Designing a nanobody against a pyridoxamine 5'-phosphate oxidase domain protein

The target is a pyridoxamine 5'-phosphate oxidase N-terminal domain-containing protein from Betaproteobacteria: MDATQNLTLRRLLRSRAVAALGTVEKGEPFVSMVPYILHGAGADFLIHVSGLSAHTRQMLAQPRVSIMVSAAEDAVGDDGAAIQAQALPRVTVQGNATRIDPASRAYAAGKAAYLERFPSAQQMFELPGFSLFAISPRSARFIAGFGKAHSLSQETWAQAVGPA

The starting binder is a nanobody: QVQLVESGGGLVQAGGSLRLSCAASGSVFIIDDMGWYRQAPGKERELVAAIDVADGVTYYADSVKGRFTISRDNAKNTVYLQMNSLKPEDTAVYYCAALDELTNIDYWGQGTQVTVSS

In silico complex, binder last:
Amino acid sequence: MDATQNLTLRRLLRSRAVAALGTVEKGEPFVSMVPYILHGAGADFLIHVSGLSAHTRQMLAQPRVSIMVSAAEDAVGDDGAAIQAQALPRVTVQGNATRIDPASRAYAAGKAAYLERFPSAQQMFELPGFSLFAISPRSARFIAGFGKAHSLSQETWAQAVGPA
Amino acid sequence: QVQLVESGGGLVQAGGSLRLSCAASGSVFIIDDMGWYRQAPGKERELVAAIDVADGVTYYADSVKGRFTISRDNAKNTVYLQMNSLKPEDTAVYYCAALDELTNIDYWGQGTQVTVSS
Repeated sequence: MDATQNLTLRRLLRSRAVAALGTVEKGEPFVSMVPYILHGAGADFLIHVSGLSAHTRQMLAQPRVSIMVSAAEDAVGDDGAAIQAQALPRVTVQGNATRIDPASRAYAAGKAAYLERFPSAQQMFELPGFSLFAISPRSARFIAGFGKAHSLSQETWAQAVGPA
Repeated sequence: QVQLVESGGGLVQAGGSLRLSCAASGSVFIIDDMGWYRQAPGKERELVAAIDVADGVTYYADSVKGRFTISRDNAKNTVYLQMNSLKPEDTAVYYCAALDELTNIDYWGQGTQVTVSS
């Protein structure tokens, strides 16, 4: 991917607050919506989820997941024109979900970063039923719009999305 | 704006049964999931059983499968945990919890003690 495509991907991910999360239970797919941030050198997705939610139990039982972020349906192109729905920028990531140990330094850092983005989430971190998960990307497929598709490796993802 | 009140805990001999109840009040229409957690001394709070309010799908921790049954009476906004074949390792404070998936806010009861003697 070139520098313009990297910028498009970064803008997509930074402009959205929620992602579609795909989980699996006994071969059956499940899709849910989760708020997320990107965090760390590998540009992991961090999500803060309740134990009562099906996706939490599914990630604990089987960690291979998918996460998708798409542009808003009312997004406009560089020329200010409406983007056709199938041309909306979007990225699908295959990754592994790992519960972050609440006693770890990684948890403290992830919590701080999450609360910087979502300050209202402070009260959920005080609830005993919630967990912080990292989704570590293995690969991604990025649709930049106008029919352009790009496949990213873990390394290419980190270079395109991770800290400069 | 959701309050949960547990009842039905107590002392019981191993092999015995107890039925826990959790009555929800307040803005109960926001609740999407309900369940029971337990916490033994020195251990993390663990999910024991859960039920989806809309479709009734249930979940059980492996340690309680076949012995515990979660159910819900939607008319009463009450969730039950029928605990059969109780073992000393089931001794814990049992907490009812409810989730509003729209806001990701959990609501919790005060807990009820279950003690299983040998």

The target's site includes a loop from G51 to S53, neighboring strand residues such as F30, M33, P35, S50 and F130, helical residues such as R57 and M124, and a second loop at P128 and G129. Numbering runs sequentially along each chain, without an antibody scheme. All structures and mutation effects here are computed, not measured. Each variant is built on and compared with the template, the best design so far.

1. Could A97->F, L99->A and D106->R, all in CDR3, weaken the interaction with the target? Prediction: Yes, severely, so the template stays. In the template, A97 grazes target L52, L99 rests against target S50, L52 and S53, and D106 hydrogen-bonds to target S50 while lying against F130. The variant cannot be placed reliably. Added bulk, lost hydrophobic surface and a reversed charge are all possible causes.

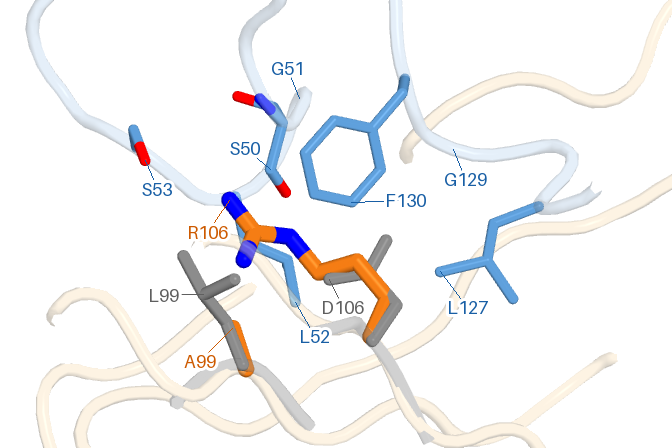
Binder mutations D106->R and L99->A are laid onto the earlier pose near target S50, L52 and F130, with old side chains gray, new ones orange and target residues blue. These views use one predicted model apiece and draw its polar contacts as dashes; the text follows the consensus of the predictions, so the two can differ.

2. Could D106->P alone boost affinity for the target? Prediction: No, it likely reduces binding greatly, and the template is kept. No dependable pose emerges. Proline cannot reproduce the aspartate's hydrogen bond to target S50, and it also restricts the backbone, so either effect could unsettle CDR3.

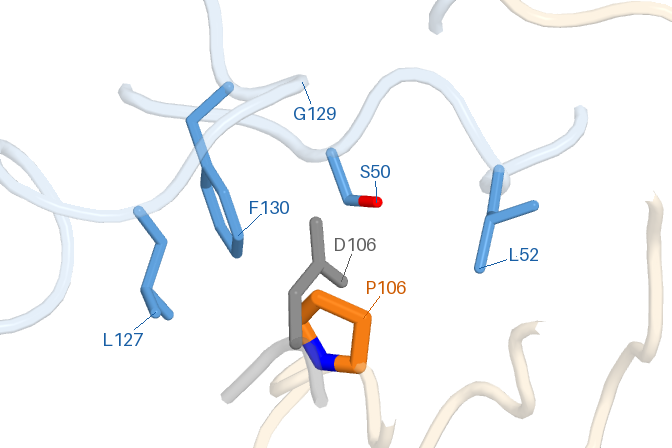
Binder D106->P is shown near target S50, L52 and F130.

3. Does the CDR3 variant with E101->L, N104->F and I105->N gain or lose affinity? Prediction: Neither; affinity is about conserved, and the mutations are not carried forward. Binder position 101 gives up a faint contact with target S53, position 104 moves from target F130 to M33 and P35, and position 105 settles more closely against target M124. A salt bridge between binder E44 and target R99 disappears. The gains and losses may cancel.

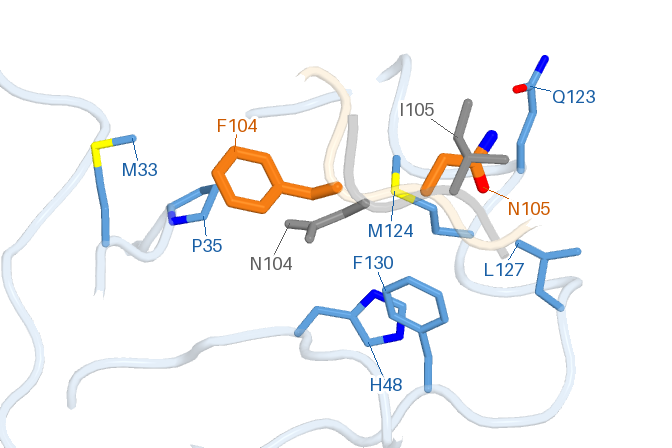
Binder N104->F and I105->N are shown near target M33, P35, M124 and F130.

4. Is the pair D55->R in CDR2 and L99->F in CDR3 harmful or helpful to the complex? Prediction: Very helpful; this variant becomes the template. Binder R55 just reaches target F30, where the aspartate had no consistent partner. F99 keeps target S50 and L52 and trades S53 for F130, so the larger ring plausibly covers this partly hydrophobic patch better. Binder I105 also closes onto target M124, while the E44 salt bridge is lost. Neither mutation can take sole credit.

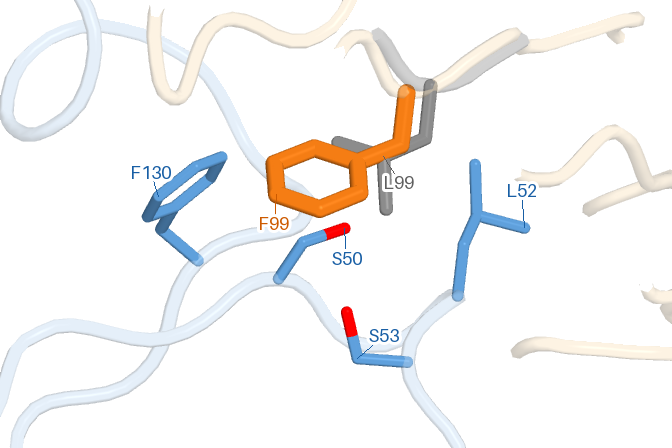
Binder L99->F is shown with target S50, L52, S53 and F130.

5. Would A50->F in CDR2 strengthen the binder's grip? Prediction: No, it weakens the grip sharply, and the template stands. Binder A50 lies just within reach of target L52 and R57, whereas the variant has no trustworthy pose. A light contact need not mean spare room, and the ring probably crowds this spot.

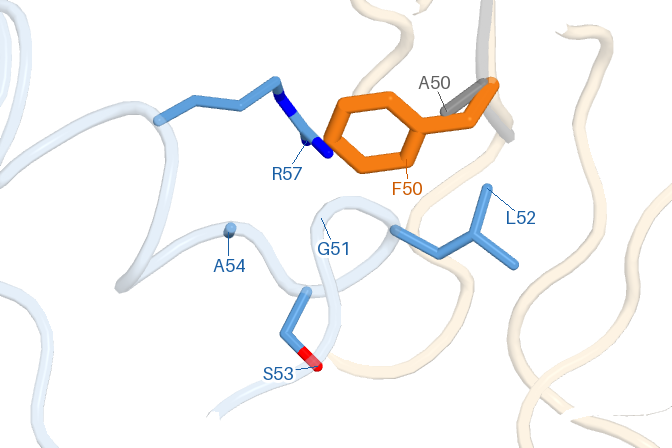
Binder A50->F is laid onto the earlier pose near target L52 and R57.

6. Do A50->E and Y59->T, both in CDR2, reduce how well the binder holds on? Prediction: Yes, the hold is much reduced, so both are dropped. A glutamate near target R57 might suggest a salt bridge, but no convincing complex forms. Position 50 may again be too tight, and threonine removes the ring that binder Y59 lays against target R57. The two effects cannot be separated.

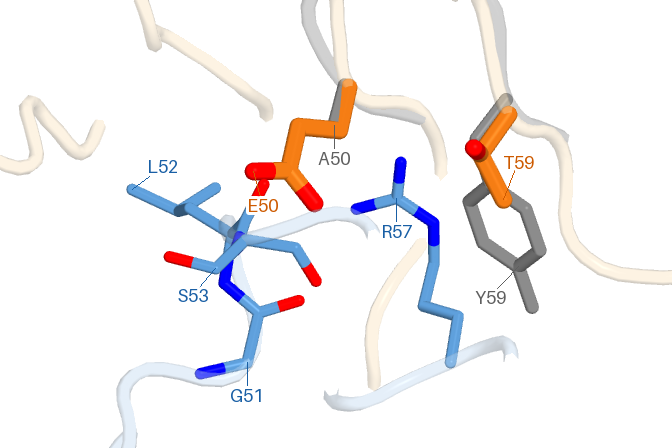
Binder A50->E and Y59->T are laid onto the earlier pose near target L52 and R57.

7. Could D106->T weaken the interaction? Prediction: Yes, heavily, and the template is unchanged. The aspartate's contacts with target S50 and F130 give way to an uncertain pose. Threonine can form hydrogen bonds, but it is neutral, branched and shorter in reach, which suggests that polarity alone is not enough here.

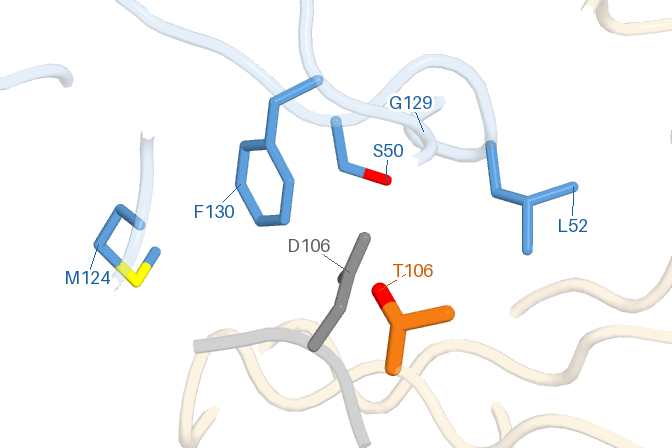
Binder D106->T is shown near target S50, G129 and F130.

8. Could F29->S in CDR1, with D100->Y and I105->K in CDR3, boost affinity? Prediction: Yes, it likely does, and all three enter the template. Binder positions 29 and 100 have no lasting target contact before or after. K105 meets target M124 as isoleucine did, presumably through its hydrocarbon stem. Elsewhere, binder R55 settles against target F30, and binder N104 against target P35. The benefit may be indirect, since the mutated residues' own contacts do not explain it.

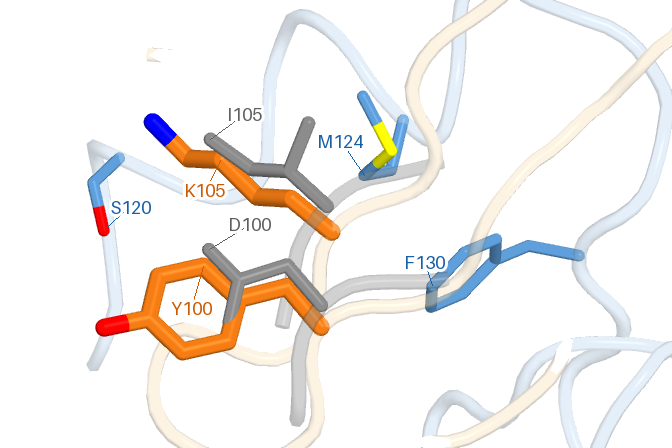
Binder I105->K and D100->Y are shown with target S120, M124 and F130.

9. Does the variant with Y59->I, F99->L and D106->T gain or lose affinity? Prediction: It loses a great deal, and the template remains. Binder I59 keeps target R57 and adds L60, but L99 lets go of target F130, and T106 only brushes target S50 and F130, with no hydrogen bond. New contacts, including a salt bridge from binder D33 to target R57, do not compensate. Binder R55 leaves target F30, and binder N104 loses target P35 and its hydrogen bond to the H48 backbone. Given variant 7, D106->T could be enough to explain the result.

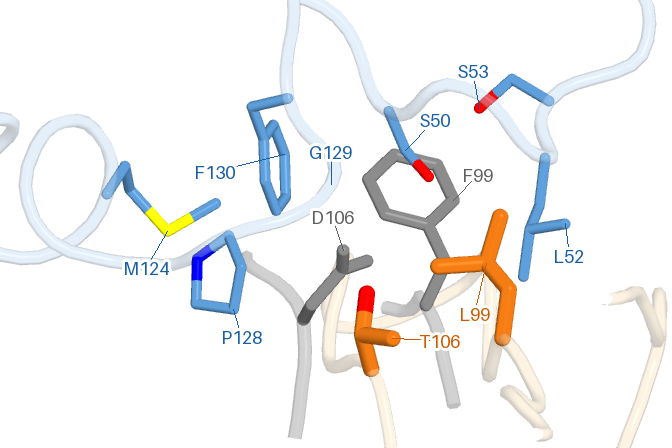
Binder F99->L and D106->T are shown with target S50, L52, S53 and F130.

10. Is K105->Y with D106->S harmful or helpful to the complex? Prediction: Very harmful, so neither is kept. Binder Y105 spreads from target M124 onto Q123 and L127. S106 still lies against target F130 but makes no hydrogen bond to S50, and binder R55 and N104 slip off target F30 and P35. Wider coverage at 105 apparently cannot offset these losses.

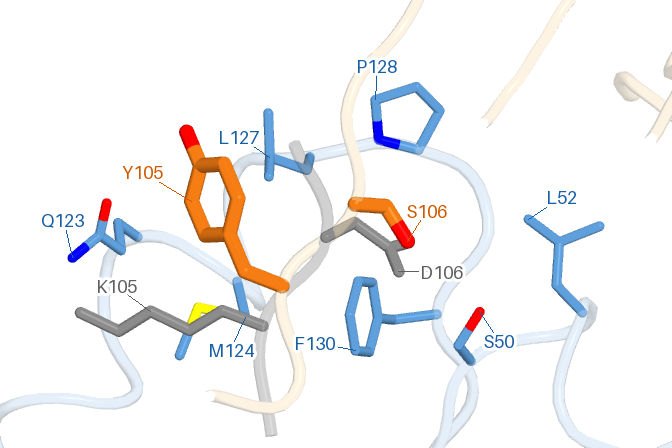
Binder D106->S and K105->Y are shown near target S50, Q123, M124, L127 and F130.

11. Would R55->D, K105->I and D106->P strengthen the grip? Prediction: No, the grip is far weaker, and the template is retained. Binder R55 forms a salt bridge with target E25 and leans on F30, so an aspartate there could be repelled. The template's contacts with target M124, S50 and F130 cannot be checked in the variant, whose pose is unreliable. Proline at 106 was damaging alone, so the two reversions cannot be judged.

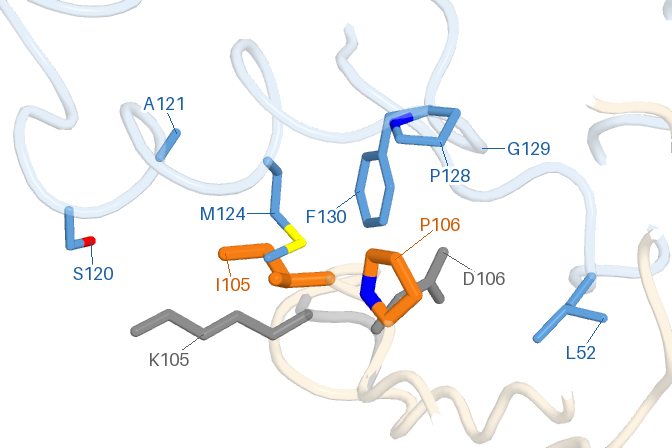
Binder D106->P and K105->I are laid onto the earlier pose near target M124, G129 and F130.

12. Does M34->L in CDR1 reduce how well the binder holds on? Prediction: No, the hold becomes firmer, and this is the new template. Both side chains only skim target L52, so the changes lie nearby. Binder D33 now meets target S53, binder Y37 hydrogen-bonds to the target's L52 backbone, and binder E101 meets target S32. In exchange, Y37 leaves target G129 and F99 leaves target F130. Leucine may alter the nanobody's internal packing and so reseat its binding face.

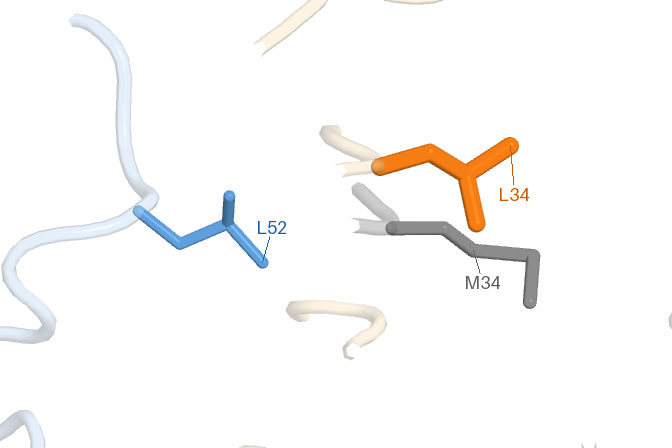
Binder M34->L is shown beside target L52.

13. Could D52->G in CDR2 weaken the interaction? Prediction: Yes, it likely does, so D52 stays. Its light contacts with target F30 and A54 vanish. Binder Y37 returns to target G129, and the three contacts gained in variant 12 are undone. Glycine may make CDR2 too flexible to support that arrangement.

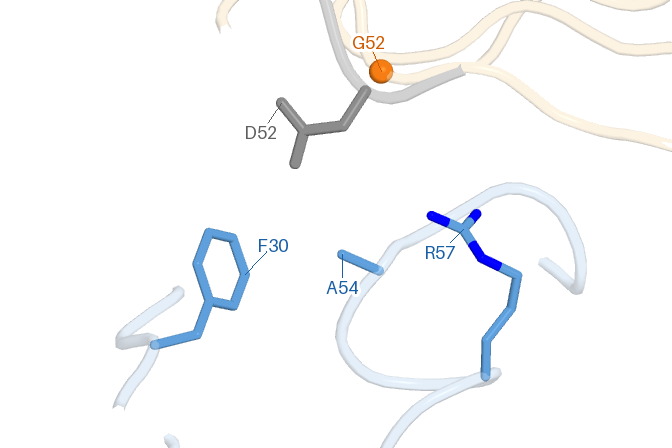
Binder D52->G is shown near target F30, A54 and R57.

14. Could V57->P in CDR2 with D106->E boost affinity? Prediction: No, it likely reduces binding greatly, and the template holds. Binder P57 sits closer to target E25 than valine did. E106 keeps target F130 and the hydrogen bond to S50, and adds another to the G129 backbone. However, binder D33 loses target S53, Y37 loses its bond to the L52 backbone, and R55 loses target F30. The longer acid may displace the binder, or proline may distort CDR2. Keeping the charge and the S50 bond does not guarantee a good predicted fit.

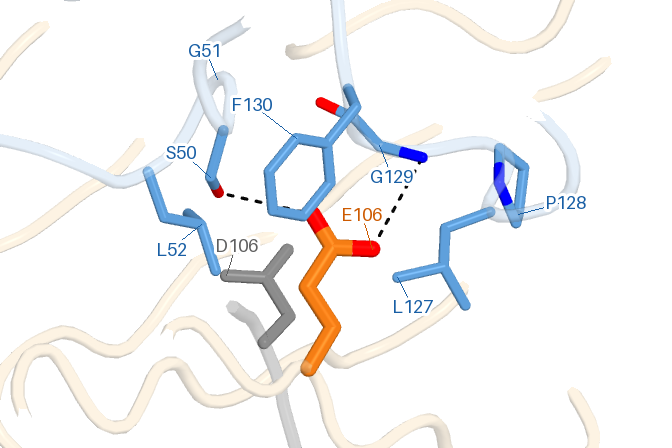
Binder D106->E is shown with target S50, G129 and F130.

15. Does A50->F gain or lose affinity on the current template? Prediction: It loses heavily and is discarded. Alanine's slight contacts with target L52 and R57 again give way to an unresolved pose. The mutations adopted since variant 5 do not appear to have made room for a ring.

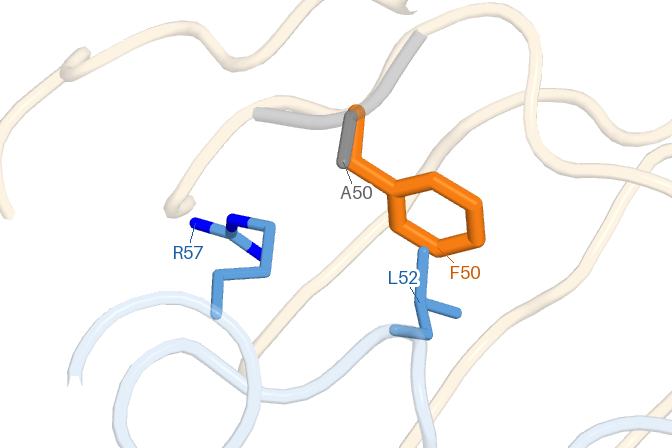
Binder A50->F is laid onto the earlier pose beside target L52 and R57.

The best design is variant 12, which carries F29->S, M34->L, D55->R, L99->F, D100->Y and I105->K. It has a confidently modelled interface and is predicted to bind far better than the starting nanobody.

Its sequence is: QVQLVESGGGLVQAGGSLRLSCAASGSVSIIDDLGWYRQAPGKERELVAAIDVARGVTYYADSVKGRFTISRDNAKNTVYLQMNSLKPEDTAVYYCAAFYELTNKDYWGQGTQVTVSS

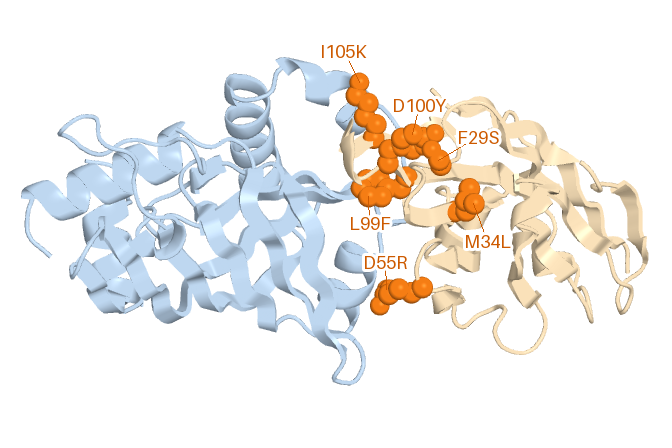
The final complex shows the target in pale blue and the binder in pale orange, with side chains that differ from the start as orange spheres.

The predictions favor a binder that surrounds the target's S50 to S53 stretch. Aspartate at binder 106 bonds to target S50 and lies against F130, and every variant replacing it fares far worse. Binder D33, Y37 and an aromatic F99 gather around target L52, helped indirectly by leucine at 34. Arginine at binder 55 suits target E25 and F30, although R55 and F99 earn their place only as a pair.

Around this center, binder Y59 covers target R57, E101 and N104 bond to the target backbone at M33 and H48, and R45 and W108 flank target P128. Binder 105 appears more tolerant, since several kinds of side chain reach target M124. The predictions argue against bulk at binder 50, glycine at 52 and any of the tested substitutions at 106, and against accepting a new contact at the expense of those around target S50 and L52.